The binder covered a mostly helical surface of an Lrp/AsnC family transcriptional regulator from Methanomassiliicoccales. Two helical stretches and their neighbouring loops made up most of this patch, which mixed nonpolar side chains with polar and charged ones.

Target sequence: MNSAIVAMTNDIGAEGRVMETLCHMPSVKECYIVYGVYDILVKVDAPSEDEMSAAISAIRELPGVRSTLTLVVCKEHKK

Starting nanobody (VHH) sequence: DVQLQESGGGSVQAGGSLTLSCTASGLTSSRNWMGWYRQAPGKERELIATITSRSIPLYKDSVQGRFIITRDNTGDNTKSTVTLQMNRLKPEDTAVYYCNTLDLTTGESTWGQGTRVTVSS

Predicted starting complex, target first:
Amino acid sequence: MNSAIVAMTNDIGAEGRVMETLCHMPSVKECYIVYGVYDILVKVDAPSEDEMSAAISAIRELPGVRSTLTLVVCKEHKK
Amino acid sequence: DVQLQESGGGSVQAGGSLTLSCTASGLTSSRNWMGWYRQAPGKERELIATITSRSIPLYKDSVQGRFIITRDNTGDNTKSTVTLQMNRLKPEDTAVYYCNTLDLTTGESTWGQGTRVTVSS
């Protein structure tokens, strides 16, 4: 299983709609509206690099997404 | 108004295959996603596959490698047909399957009536 955190900047006021649309992506596991340089952070899980690339491409298709930064997860610890 | 017509459900033995079809008409934008959800008795409806307006398929892990979603759009962008090929079916795939459209511009969803799939062991 491959995991990434995708950070994005959104058009002004678009965060709610973008978050709602992300719920229509099976690969999206967690989604957060945040304060800071980025507006939304998304946890994406995919079984292969090809499926990960597809998910990232779908995110970039969404209206209201201006830019994305993909952070590949190398190690994860959850309590 | 967007209208969805689903077909292809039915009963099959475990290991078998079924193909579901969904035609959306009355689409007002080329920017829409289509997808399939399913709901087993006593469970919440779950998203199992989405296909983007550019035909990029996305799958839930439990169906990845067994299910194939594809889409065909008309040239005037008012009609789209989505197909879900379901292979190597298991009893846990038994559910009512719902087609969904999502308009990316408005955020509005339209749902099909549902088609039952039963997989016998």

Residues were numbered sequentially along each chain, not by an antibody scheme. On the target, one helical stretch carried Arg17, Glu20, Thr21 and His24, followed by Met25 and Pro26 in a loop. The other ran from Glu51 to Glu61, followed by Leu62 and Pro63. All structures and effects on binding came from a predictive model, not from measurement. Each variant was made by mutating the current lead, initially the starting nanobody, and was compared with it.

## Variant 1

Arginine in place of Leu58 and phenylalanine in place of Tyr59, both in CDR2, were together predicted to be deleterious. Neither this variant nor the starting nanobody could be placed reliably on the target, so no contacts explained the result.

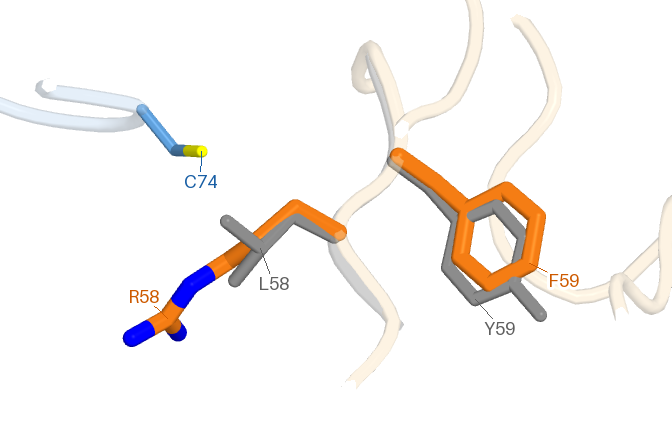
Arginine in place of Leu58 and phenylalanine in place of Tyr59 near target Cys74, with the old binder laid onto the new pose (old side chains gray, new ones orange, target residues blue). Each close-up shows one of several predicted models, with close polar atoms joined by dashes; the discussion ignores those that don't recur across predictions.

## Variant 2

With isoleucine in place of Thr52 and lysine in place of Ser53, the nanobody was less likely to bind, by the model. Two small hydroxyl side chains in CDR2 became bulkier, and the binding mode remained uncertain.

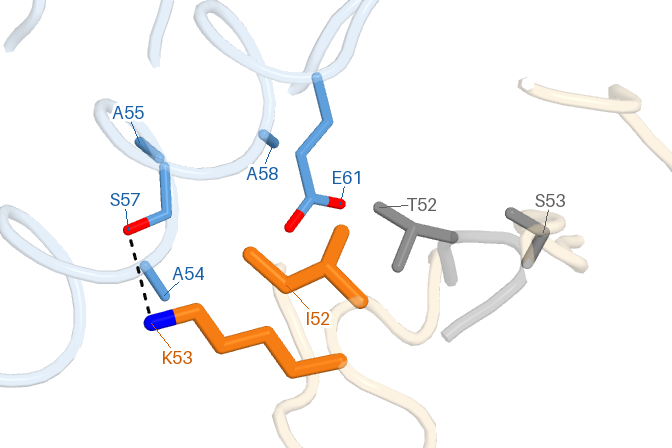
Isoleucine in place of Thr52 and lysine in place of Ser53, with target Ala54, Ala58 and Glu61.

## Variant 3

Valine in place of Ile56 in CDR2, combined with arginine in place of Leu102 in CDR3, was predicted to be deleterious. There was no dependable structure from which to assign the loss to either mutation.

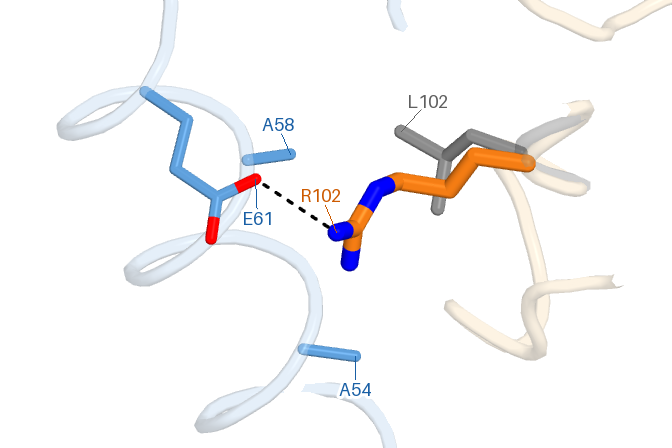
Arginine in place of Leu102 near target Ala54, Ala58 and Glu61, with the old binder laid onto the new pose.

## Variant 4

Leucine in place of Thr50 and histidine in place of Ser53 made binding less likely, by the model. Both enlarged CDR2 side chains, but how they met the target was unresolved.

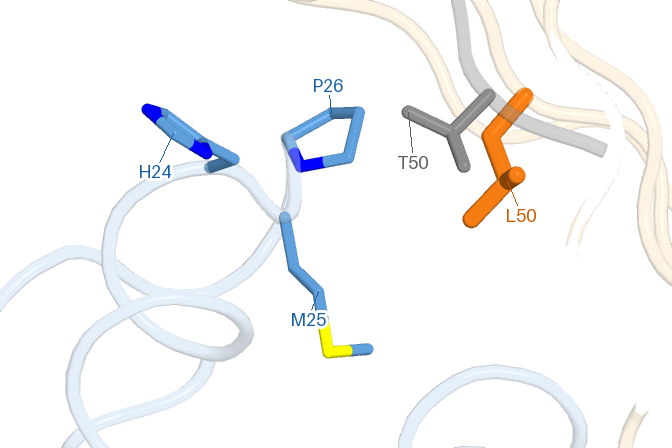
Leucine in place of Thr50, with target His24, Met25 and Pro26.

## Variant 5

Asparagine in place of Arg54 and leucine in place of Asn100 were predicted to be deleterious as a pair. CDR2 lost a positive charge and CDR3 an amide, and no clear interface emerged.

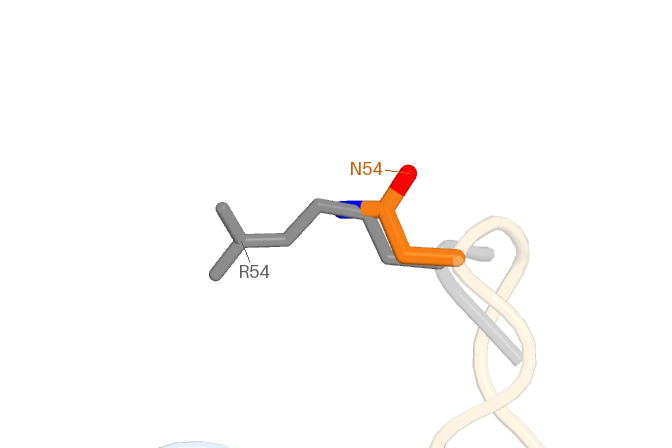
Asparagine in place of Arg54, with the old binder laid onto the new pose and no target residue near enough to draw.

## Variant 6

Phenylalanine in place of Arg31, in CDR1, was predicted to be deleterious. Trading a charge for an aromatic ring left the nanobody's position uncertain, and the starting sequence remained the current lead.

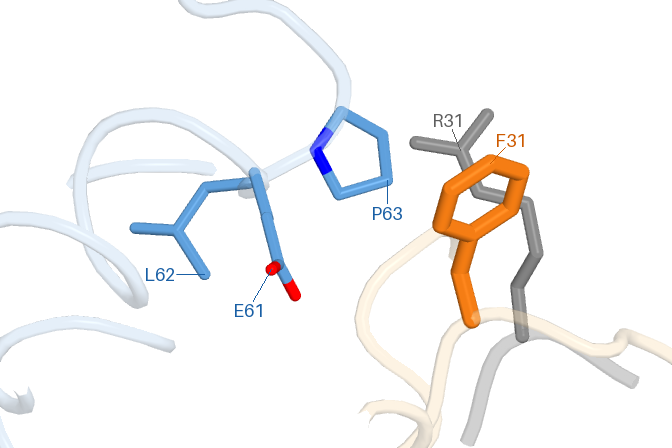
Phenylalanine in place of Arg31, with target Glu61, Leu62 and Pro63.

## Variant 7

Isoleucine in place of Leu104, in CDR3, was predicted to be beneficial. The model now placed the nanobody with confidence, with Ile104 resting against target Thr21 and Pro63. Isoleucine is the same size as leucine but branches nearer the backbone, so the gain probably reflected shape or loop conformation. This variant became the current lead.

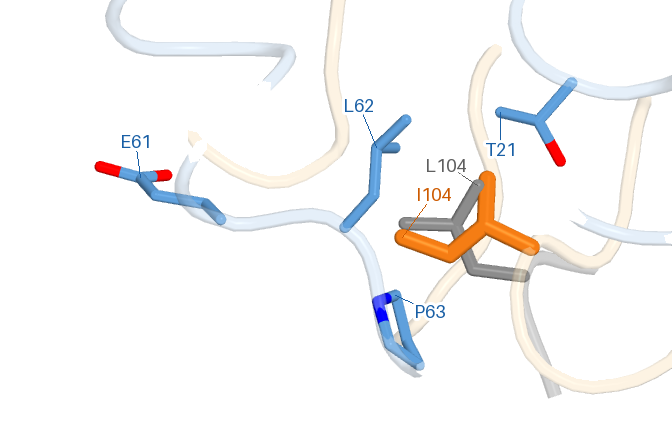
Isoleucine in place of Leu104, with target Thr21, Glu61, Leu62 and Pro63.

## Variant 8

Aspartate in place of Ser55 in CDR2, with leucine in place of Ile104, left the nanobody less likely to bind, by the model. Position 55 had no consistent target contact in either form. Leu104 kept target Pro63 but lay against Glu61 instead of Thr21. Binder Asp61 gained a salt bridge to target Lys29, while binder Asn100 lost its hydrogen bond to target His24. The result agreed with the earlier preference for isoleucine, although the aspartate may have contributed.

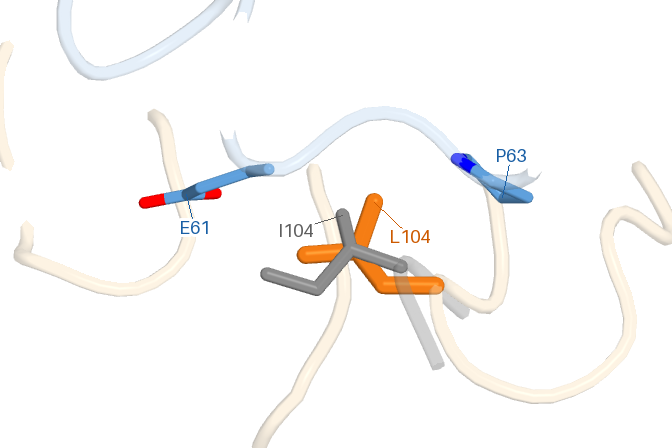
Leucine in place of Ile104 near target Glu61 and Pro63, with the old binder laid onto the new pose.

## Variant 9

Leucine in place of Trp33 in CDR1 and tryptophan in place of Thr52 in CDR2 were predicted to be strongly deleterious. Trp33 had covered target Thr21, Met25, Ala58 and Leu62, whereas Thr52 had only grazed Ala58. The variant could no longer be positioned reliably. Leucine may have been too small to span this largely nonpolar surface, or the new tryptophan may have crowded it.

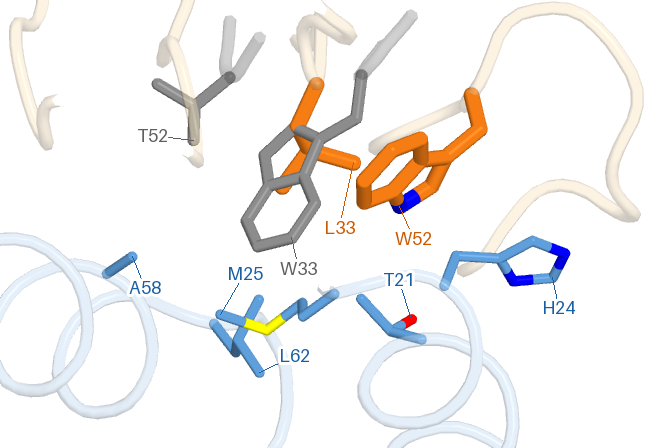
Leucine in place of Trp33 and tryptophan in place of Thr52, with target Thr21, Met25, Ala58 and Leu62.

## Variant 10

With phenylalanine in place of Leu102, the nanobody was more likely to bind, by the model. The ring kept the leucine's contacts with target Thr21 and His24 and also reached Glu20, suggesting that a broad, flat side chain covered this helix better. Binder Thr106 gained a backbone hydrogen bond to target Arg17, while the bond from binder Asn100 to target His24 was lost. Phe102 was carried forward.

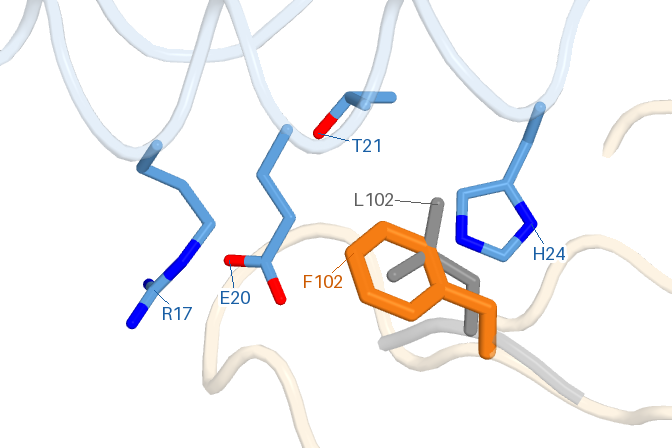
Phenylalanine in place of Leu102, with target Arg17, Glu20, Thr21 and His24.

## Variant 11

Serine in place of Arg31 and asparagine in place of Ser53 were jointly predicted to be beneficial. Arg31 had lain against target Pro63, but Ser31 made no lasting contact, nor did either residue at position 53. Binder Trp33, however, gained contact with target His24. The benefit may therefore have been indirect, and it could not be assigned to one mutation. Both entered the current lead.

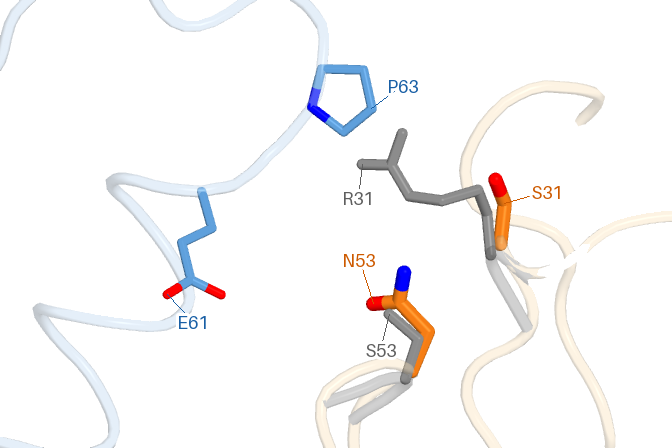
Serine in place of Arg31 and asparagine in place of Ser53, with target Glu61 and Pro63.

## Variant 12

Alanine in place of Pro57 and histidine in place of Tyr59, both in CDR2, made binding more likely, by the model. Position 57 only brushed target Glu51 and Ala54 before and after. His59 kept the backbone hydrogen bond to target Glu51 but lacked the tyrosine's packing there. Nearby, binder Ile56 gained contacts with target Ser57 and Ala58, so the pair may have let CDR2 settle closer to the helix. Both mutations were retained.

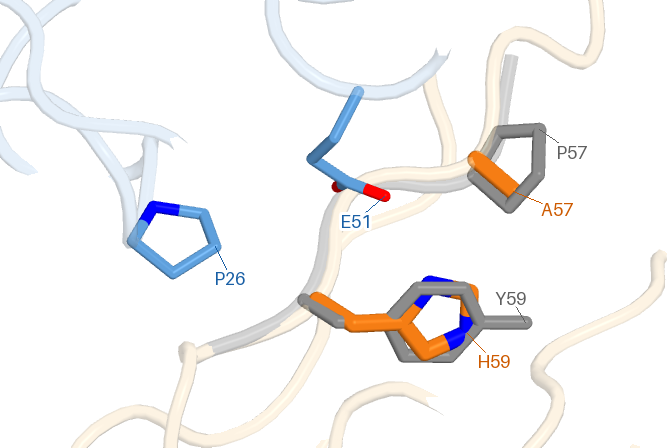
Alanine in place of Pro57 and histidine in place of Tyr59, with target Pro26 and Glu51.

## Variant 13

Glutamine in place of Trp33 and threonine in place of Ile56 gave a nanobody far less likely to bind, by the model. Trp33 had contacted target Thr21, His24, Met25 and Leu62, and Ile56 had covered Ala54, Ser57 and Ala58. No trustworthy binding mode remained. The smaller, polar replacements probably matched these surfaces poorly, although their effects were not separated.

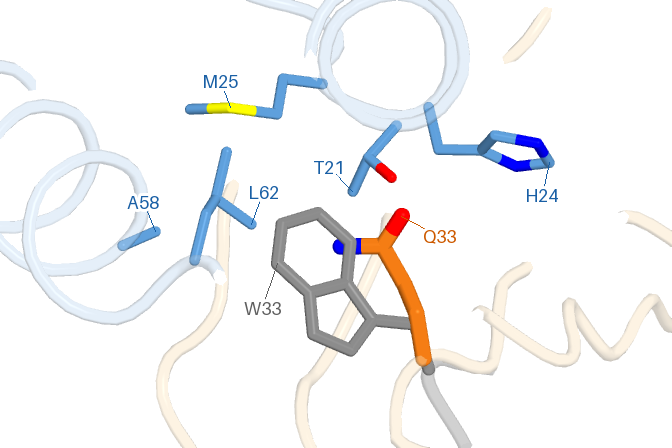
Glutamine in place of Trp33 near target Thr21, His24, Met25 and Leu62, with the variant laid onto the earlier pose.

## Variant 14

Leucine in place of Phe102 was predicted to be deleterious. It retained target Thr21 and His24 but lost Glu20, again suggesting that the ring's reach mattered. Binder Trp33 exchanged target His24 for Ala58, which binder Ile56 no longer touched, and a backbone hydrogen bond to target Arg17 passed from binder Thr106 to Ile104. Binder Asn100 regained its bond to target His24, evidently without offsetting the losses. Phe102 was kept.

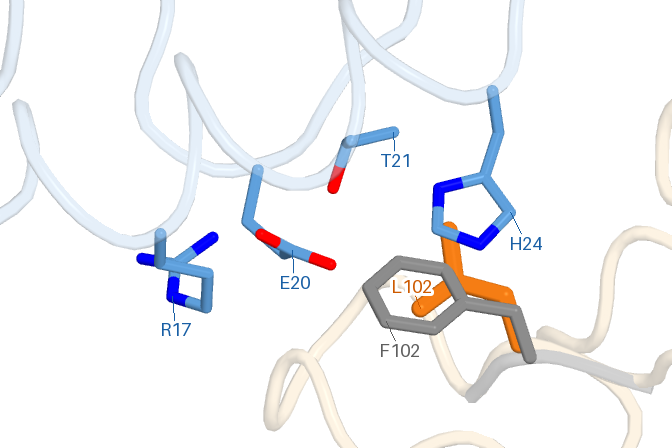
Leucine in place of Phe102, with target Arg17, Glu20, Thr21 and His24.

## Variant 15

Glutamine in place of Ile104 was predicted to be neutral. It stayed against target Pro63, gave up Thr21 and formed a backbone hydrogen bond to Arg17. Neither a nonpolar side chain nor the Thr21 contact therefore seemed essential here, and the contacts did not fully explain why leucine had fared worse. The current lead kept Ile104.

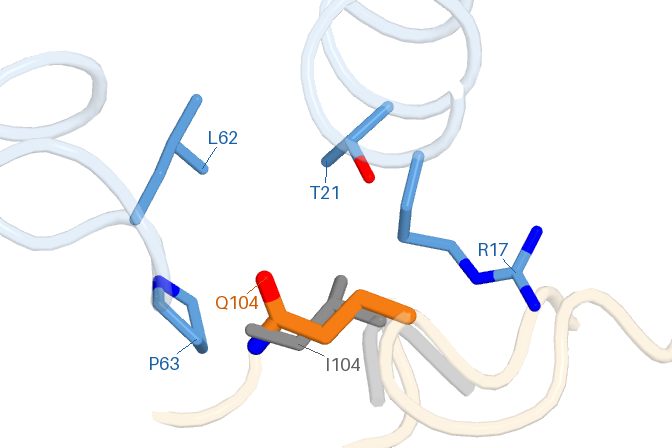
Glutamine in place of Ile104, with target Arg17, Thr21, Leu62 and Pro63.

## Variant 16

Leucine in place of Phe102, together with methionine in place of Thr106 in CDR3, was predicted to be strongly deleterious. Leu102 again lost target Glu20, and Met106 only skimmed target Arg17, to which Thr106 had made a backbone hydrogen bond. Binder Trp33 exchanged target His24 for Ala58, and binder Lys60 moved away from the like-charged target Lys29. The penalty exceeded that of Leu102 alone, implicating methionine in this background. The missing hydrogen bond could not explain the difference, since variant 14 also lacked it.

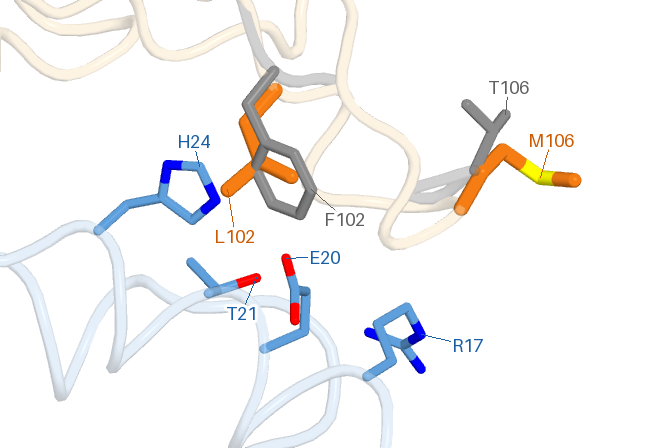
Leucine in place of Phe102 and methionine in place of Thr106, with target Arg17, Glu20, Thr21 and His24.

## Variant 17

With leucine in place of both Phe102 and Ile104, binding was far less likely, by the model. Leu102 lost target Glu20, and Leu104 lost Thr21 while keeping Pro63 and gaining a backbone hydrogen bond to Arg17. Binder Trp33 and Lys60 changed as in variant 16, and binder Asp61 left target Met1. The costs of the two reversions appeared to accumulate.

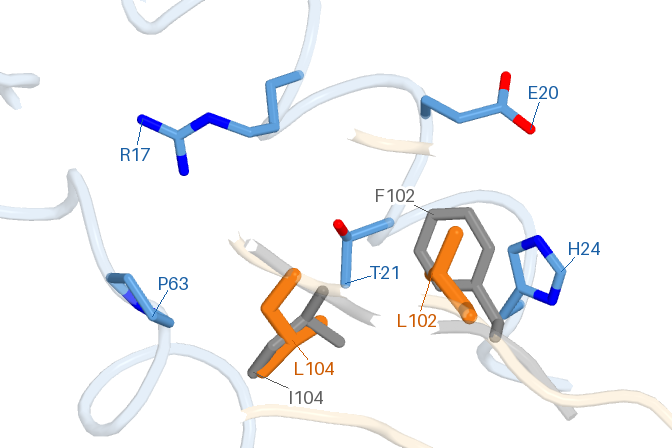
Leucine in place of both Phe102 and Ile104, with target Arg17, Glu20, Thr21, His24 and Pro63.

## Variant 18

Tyrosine in place of Thr50 was predicted to be strongly deleterious. The threonine had hydrogen-bonded to the backbone of target His24, and after the mutation the model found no convincing placement. Tyrosine also carries a hydroxyl, but its long ring probably could not fit so near the target backbone.

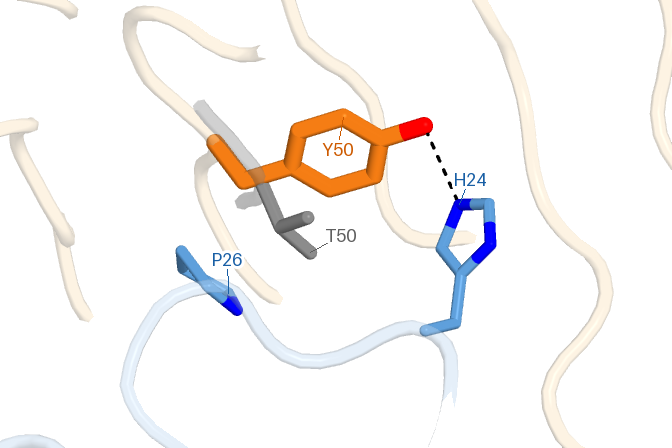
Tyrosine in place of Thr50, with target His24 and Pro26.

## Variant 19

Tyrosine in place of Leu58, with lysine in place of Gly107 in CDR3, made the nanobody far less likely to bind, by the model. Leu58 had nestled among target Met25, Pro26, Ala54 and Ala55, while Gly107 had lightly touched Arg17 and Glu20. The variant's interface was unresolved. Tyrosine may have overfilled the nonpolar site, or lysine may have strained the loop or repelled target Arg17.

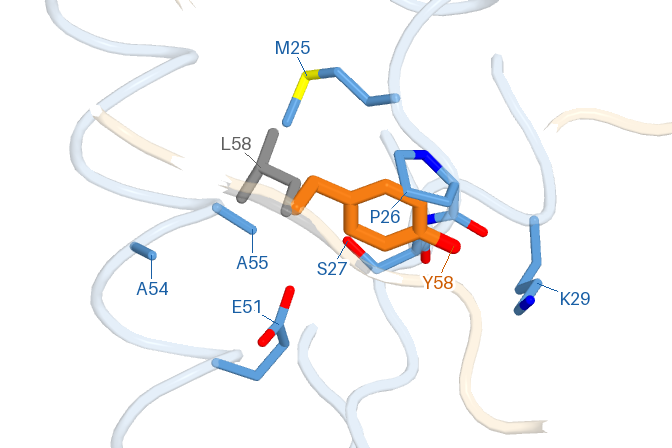
Tyrosine in place of Leu58 near target Met25, Pro26, Ala54 and Ala55, with the variant laid onto the earlier pose.

## Final design

Variant 12 was the best design overall and was predicted to be far more likely to bind than the starting nanobody, with a confidently modelled interface. Its mutations introduced Ser31, Asn53, Ala57, His59, Phe102 and Ile104.

Final sequence: DVQLQESGGGSVQAGGSLTLSCTASGLTSSSNWMGWYRQAPGKERELIATITNRSIALHKDSVQGRFIITRDNTGDNTKSTVTLQMNRLKPEDTAVYYCNTFDITTGESTWGQGTRVTVSS

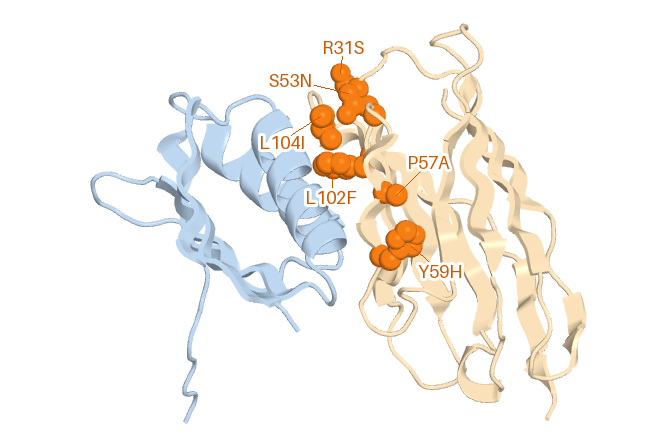
The final complex, with the target pale blue, the binder pale orange and side chains that differ from the start as orange spheres.

## What the predictions favored

The predictions favored nonpolar side chains fitted across both target helices. Binder Trp33 spanned target Thr21, His24, Met25 and Leu62, while the aliphatic Ile56 and Leu58 covered the target's helical alanines, although none of these three was mutated alone. The clearest preferences were in CDR3: phenylalanine over leucine at 102, against target Glu20, Thr21 and His24, and isoleucine or glutamine at 104, beside target Pro63.

Hydrogen bonds accompanied this packing. The binder's small Thr50 and framework Tyr37 engaged target His24, next to framework Leu47, which lay against target His24, Met25 and Pro26. Backbone bonds joined binder His59 to target Glu51, and binder Thr105 and Thr106 to target Arg17. The peripheral binder pairs Ser31 with Asn53 and Ala57 with His59 were also favored, perhaps for how they seated their neighbours.

In the binder, the predictions disfavored a bulky residue at 50, leucine at 102 or 104, and methionine at 106 alongside Leu102. They also weighed heavily against the paired mutations that replaced Trp33 with a smaller side chain or Leu58 with tyrosine.